# Varying a nanobody against endoribonuclease VapD

The target was endoribonuclease VapD from Pseudomonadota: MFAIAFDLVVADTTKNHPKGVAQAYADIRNTLTRFGFEWRQGSLYTTDKDDLANLFAAIMALKALPWFPASVRDIRAFKIEHWSDFTTLVKN

The starting nanobody was: QLQLVESGGGLVQAGGSMRLSCAASGSIIGYLMGWHRQAPGKQRELVAAIYRTGTFYDDSVKGRFTISRDNTKNTVYLQMNSLKVEDTAVYYCARRDLEEPEKRYWGQGTQVTVSS

Folding the sequences together gives this model.
């Protein structure tokens, strides 16, 4: 399972994205969904595809967004074996 | 139907160099081009990829392998230096469209054998 995590600089994203920060996150979601990534939380996406070429393609698709290179603080990818959601357990 | 034809494989001694070529029957402009390899009994793995000016290398080949392309010849290259026995595999060329990433074309492969 691959994961992508990124940070946007809010000030730069507001300046560079024509429709603002909320639409910037929506554009990222729409882009990554095309490559089989699912949103998990914050700026974290995961995919069950064990395909490094697909990961690289997804990163290049984000780079192709005109506003993204100037607005992203960092973006990292990593391989994980397991992901769990403890939200319900913790909150109840 | 797009065809990808790999060439340039063969037998080489460890520490040697080899250049693979992938000739496409159609345009490679605007596509993600990649080299994968498959050793006997192993799964096919990405070695290197190129999209426009962006490149990616698997950690096992960084600093030794270089992917490049000639858009006018619709050809992708893999320069392999400092070859190791563990680089022995069938090498496959692939093309992927970022707008339809599930559609992928493969060549038939070229054998690279690195002897000690």
């Amino acid at each position: 399972m691959f994961a992508i995590a990124f940070d946007l600089v809010v000030a730069d994203t507001t300046k560079n994205h024509p429709k603002g920060v909320a639409q910037a996150y929506a554009d990222i979601r729409n882009t990554l969904t095309r490559f089989g990534f699912e949103w998990r939380q914050g700026s974290l996406y995961t995919t069950d595809k064990d395909d490094l070429a697909n990961l690289f393609a997804a990163i290049m698709a984000l780079k192709a967004l005109p506003w993204f290179p100037a607005s992203v603080r960092d973006i990292r990818a990593f391989k994980i074996e397991h992901w769990s959601d403890f939200t319900t357990l913790v909150k109840n | 139907q797009l065809q990808l034809v790999e060439s340039g494989g063969g037998l080489v001694q460890a520490g040697g160099s080899m250049r693979l070529s992938c000739a496409a029957s159609g345009s490679i402009i605007g596509y993600l081009m990649g080299w994968h390899r498959q050793a006997p009994g192993k799964q096919r793995e990405l070695v290197a990829a190129i999209y426009r000016t962006g490149t990616f290398y698997d950690d096992s080949v960084k600093g030794r392998f270089t992917i490049s392309r000639d858009n006018t010849k619709n050809t992708v290259y893999l320069q392999m230096n400092s070859l190791k026995v563990e680089d022995t595999a069938v090498y496959y060329c692939a093309r992927r469209d970022l707008e339809e990433p599930e559609k992928r074309y493969w060549g038939q492969g070229t054998q690279v054998t690195v002897s000690s």

The site on VapD was mostly helical. It offered a hydrophobic surface made of F35, L52, A53, F56, A57, M60 and A61, alongside polar N54 and charged R34, D51 and K63. Numbering runs sequentially along each chain and follows no antibody scheme.

None of these nanobodies was made or assayed; all structures and outcomes were computed. Each candidate was compared with the reference, the best design up to that point.

## L32V

In the binder's CDR1, L32 rested against VapD's F56 and A57. With valine there, the candidate ranked better and became the reference. V32 still touched target F56, while binder Y51 gained contact with that ring and binder R96 reached target A57. The shorter side chain may have let its neighbours settle closer.

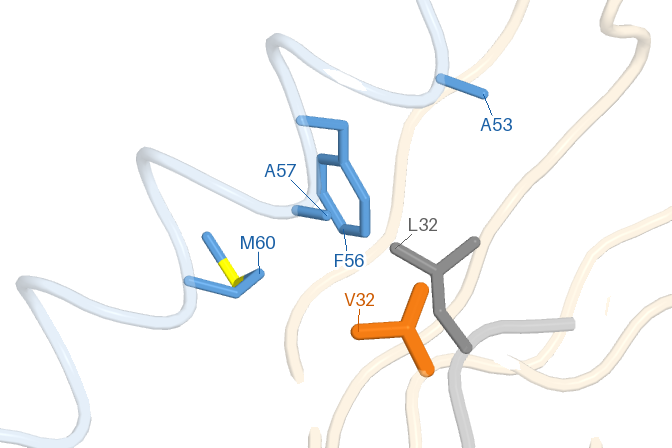
L32V near VapD's A53, F56, A57 and M60, with the old side chain gray, the new one orange and target residues blue. These views use one predicted model apiece and draw its polar contacts as dashes; the text follows the consensus of the predictions, so the two can differ.

## F56N

The binder had its own F56, in CDR2, which lay against target L52 and F56. Substituting asparagine was predicted to diminish binding, so phenylalanine stayed. The small amide reached target F56 but lost L52, and probably covered this greasy patch poorly. Binder R96 also lost touch with target A57.

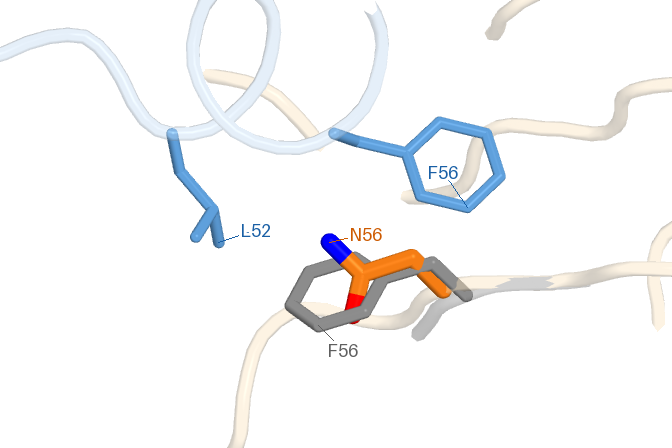
Binder F56N beside target L52 and F56.

## F56R

Arginine was also tried in place of binder F56, the ring touching target L52 and F56. This candidate ranked far worse and was dropped. No reliable binding arrangement emerged, leaving no contacts to interpret, though burying a charge among hydrophobic groups is generally costly.

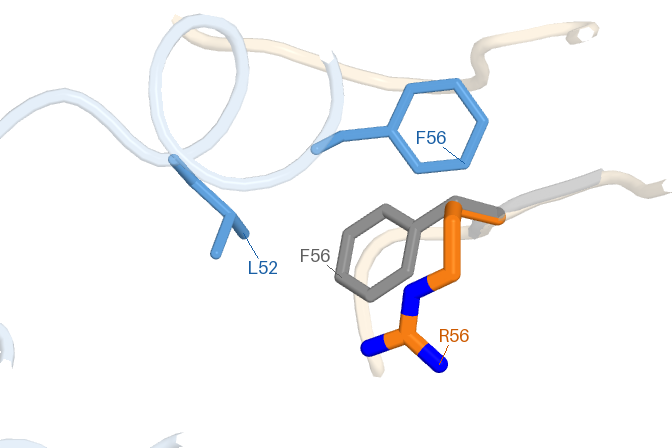
Binder F56R laid onto the earlier design's pose, with target L52 and F56.

## G54N

Binder G54, in CDR2, only grazed VapD's F56 and K63. Predicted binding was stronger with asparagine, and the substitution was carried forward. The new side chain met target M60 and K63 and hydrogen-bonded to the lysine. These additions apparently outweighed a lost contact between binder R96 and target A57.

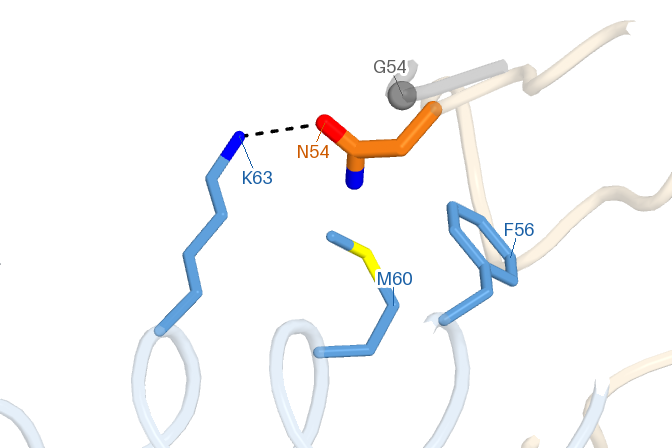
Binder G54N with target F56, M60 and K63.

## P101G

Glycine replaced the binder's P101, a CDR3 residue that leaned on target R34 and F35. The ranking hardly moved, and proline was retained.

G101 only brushed those residues. Binder R96 and E99 lost their salt bridges, and R96 shifted its packing from target N54 to A57. Meanwhile, binder E102 reached target F35 and hydrogen-bonded to the backbone of target G36, so gains may have offset losses.

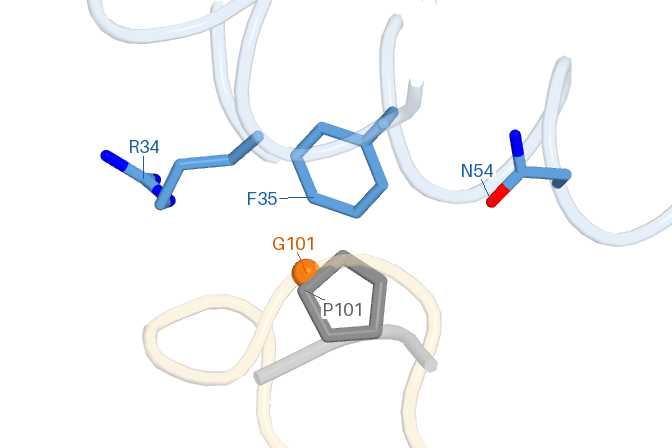
Binder P101G near target R34, F35 and N54.

## F56L

Binder F56, in contact with target L52 and F56, was changed to leucine. Predicted binding was about the same, and the reference stood. Leucine preserved both contacts, although binder N54 no longer nestled against target K63. Hydrophobic bulk seemed to matter more here than aromaticity.

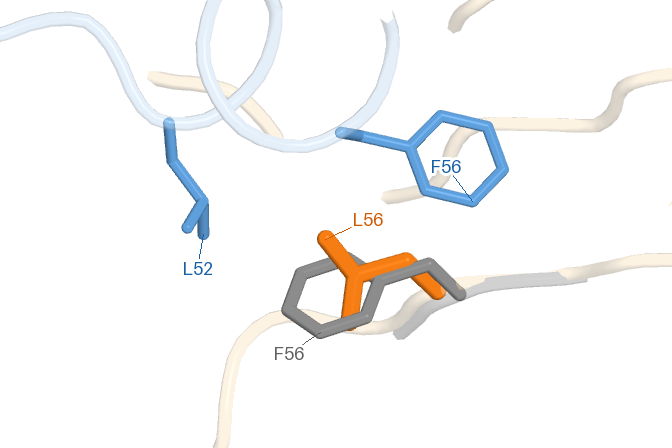
Binder F56L beside target L52 and F56.

## L98N

In CDR3, binder L98 sat among target F35, A57, M60 and A61 and made a backbone hydrogen bond to target R34. Asparagine made predicted binding far weaker and was not kept.

The backbone bond survived, but the hydrophobic contacts vanished, as did the hydrogen bond from binder R96 to target N54. Because asparagine is close to leucine in size, its polarity was the likely problem.

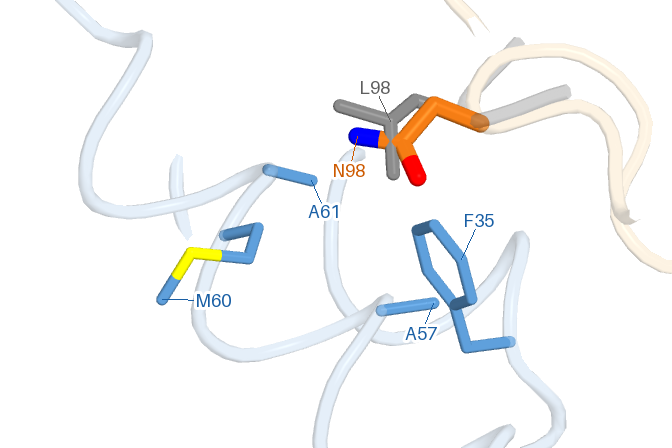
Binder L98N with target F35, A57, M60 and A61.

## Y51F

The binder's Y51, in CDR2, lay against target F56 and M60. Changing it to phenylalanine left the ranking essentially level, so tyrosine remained. The ring kept the same partners, suggesting that the hydroxyl contributed little.

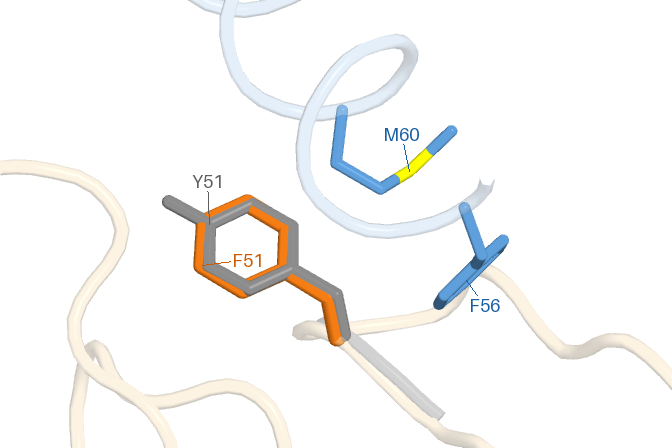
Binder Y51F with target F56 and M60.

## L98F

Phenylalanine took the place of binder L98 amid target F35, A57, M60 and A61. The candidate ranked worse and was set aside. It kept the backbone bond to target R34 and most of the packing but lost F35, and binder N54 no longer rested on target K63. A flat ring probably fitted this spot less well than branched leucine.

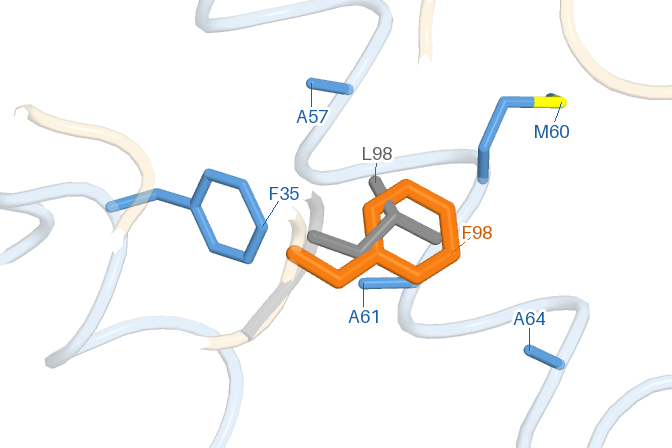
Binder L98F with target F35, A57, M60, A61 and A64.

## R96I

Binder R96, in CDR3, formed a salt bridge with VapD's D51 and both touched and hydrogen-bonded to VapD's N54. Isoleucine was predicted to boost binding, and it joined V32 and N54 in the reference.

I96 traded those interactions for contact with target A53. Perhaps a compact hydrophobic group cost less to bury than arginine, especially with binder R104 still pairing with target D51.

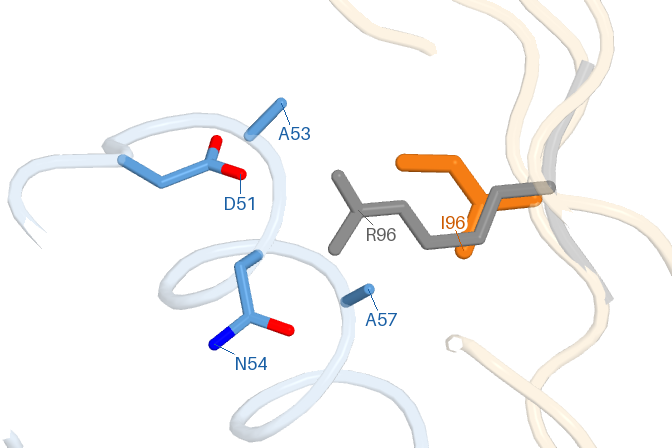
Binder R96I with target D51, A53, N54 and A57.

## F56R alongside I96

In the updated reference, binder F56 still met target L52 and F56, and arginine was substituted again. Predicted binding was far weaker, and the reference was unchanged. As before, the nanobody could not be placed with confidence, consistent with a patch unsuited to charge.

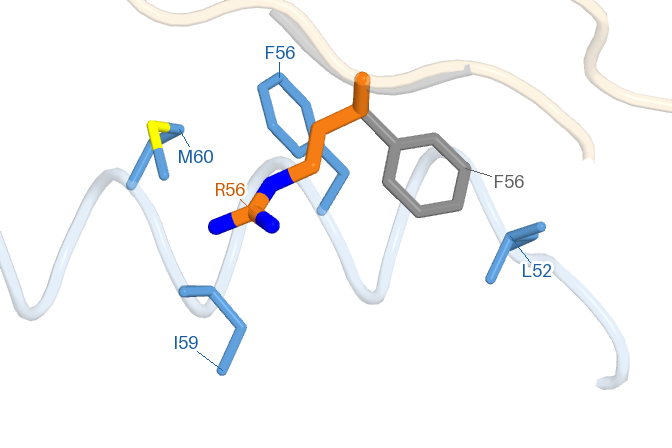
Binder F56R overlaid on the earlier design's pose, with target L52, F56, I59 and M60.

## F56N alongside I96

Asparagine was likewise revisited at binder F56, next to target L52 and F56. It ranked worse and was discarded. Contact with target L52 disappeared again, supporting the idea that this position needed to span both residues.

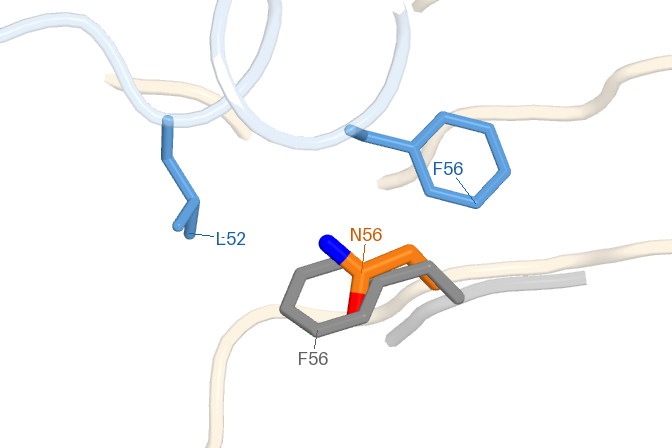
Binder F56N with VapD's L52 and F56.

## T55V

In CDR2, binder T55 made only glancing contact with target F56. Swapping it for similarly shaped valine had no clear effect on predicted binding, and threonine stayed. Valine was equally peripheral, which probably explained the indifference.

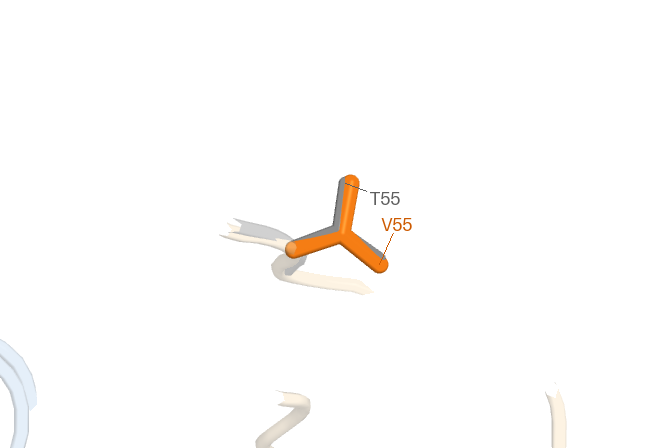
Binder T55V, with no target residue close enough to draw.

## E99W

Binder E99, a CDR3 residue salt-bridged to target R34, became tryptophan. The candidate ranked about level with the reference and was not adopted. The indole lay against that arginine, and this packing may have compensated for the lost charge pair.

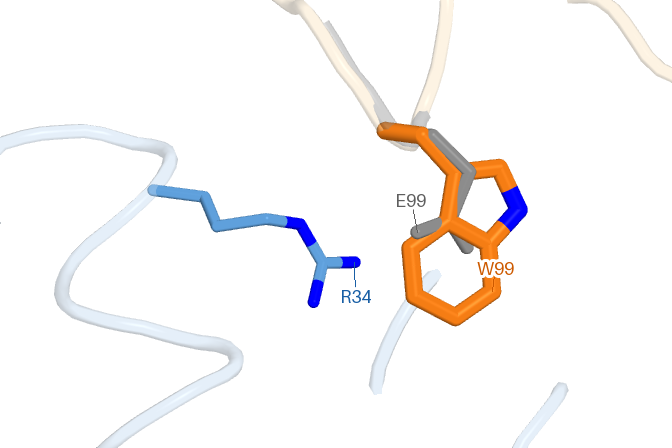
Binder E99W beside target R34.

## R104I

The binder's R104, also in CDR3, formed a salt bridge with target D51. Isoleucine was predicted to diminish binding greatly, so arginine remained. I104 found no stable partner, and the nanobody adopted a different pose. With binder R96 already replaced, R104's charge pair may have been important for orientation.

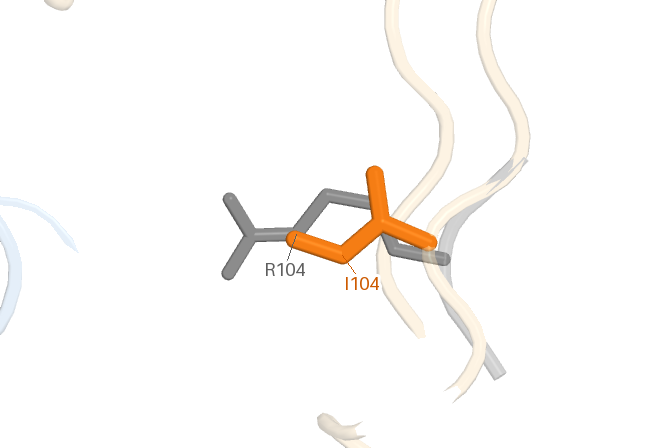
Binder R104I, with the old binder laid onto the new pose and no target residue near enough to draw.

## F56L alongside I96

Leucine again replaced binder F56 opposite target L52 and F56. The two designs ranked about equally, and phenylalanine was kept. Both contacts persisted, a further sign that an aliphatic side chain could do this job.

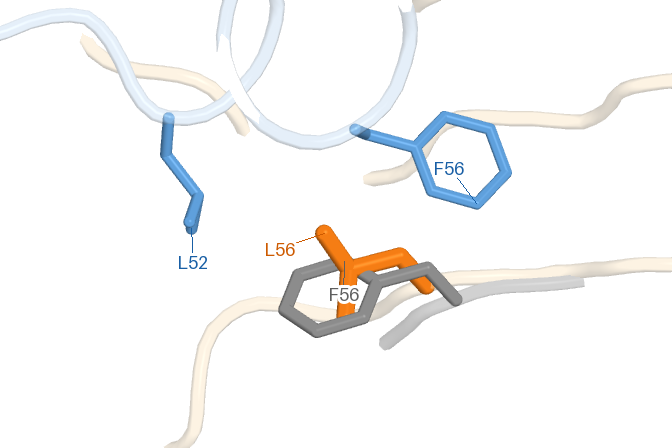
Binder F56L with VapD's L52 and F56.

## R104W

Tryptophan was substituted for binder R104, the salt-bridge partner of target D51. This candidate ranked far worse and was not carried forward. W104 contacted target F56 and M60 instead. That hydrophobic contact apparently could not make up for the charge pair, which both substitutions at this position removed.

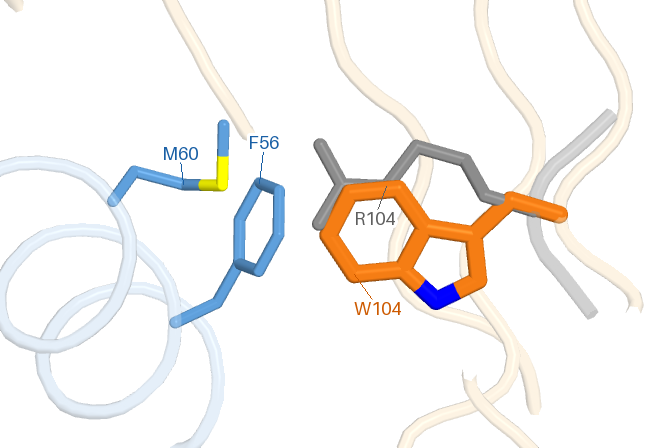
Binder R104W with target F56 and M60, the old binder laid onto the new pose.

## The final design: L32V, G54N and R96I

The best design overall, which ranked far better than the start, was: QLQLVESGGGLVQAGGSMRLSCAASGSIIGYVMGWHRQAPGKQRELVAAIYRTNTFYDDSVKGRFTISRDNTKNTVYLQMNSLKVEDTAVYYCARIDLEEPEKRYWGQGTQVTVSS

Its interface was predicted with confidence. In that model, binder V32 touched target A57 as well as F56.

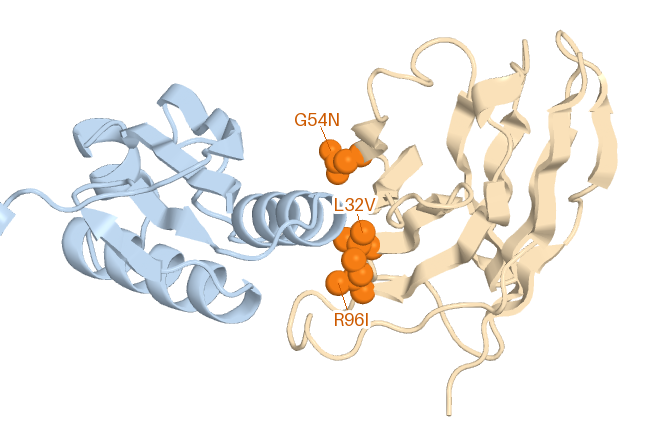
The final complex, with VapD pale blue, the binder pale orange and the side chains that differ from the start as orange spheres.

## What VapD wanted from a binder

The predictions favored well-fitted hydrophobic side chains over the helical patch. Binder position 98 preferred leucine to a larger ring and especially to a polar amide. Position 56 accepted phenylalanine or leucine, while valine beat leucine at 32 and isoleucine beat arginine at 96. Either tyrosine or phenylalanine served at 51.

Among polar contacts, the models favored binder N54 reaching target K63 and binder R104 pairing with target D51. Salt bridges were not equally valuable, since those of binder R96 and E99 could be traded for packing. Binder positions 55 and 101 also tolerated the substitutions tried.

The changes to avoid, according to these predictions, were a polar or charged side chain at binder position 56, a polar or oversized one at 98, and a hydrophobic replacement for the arginine at 104.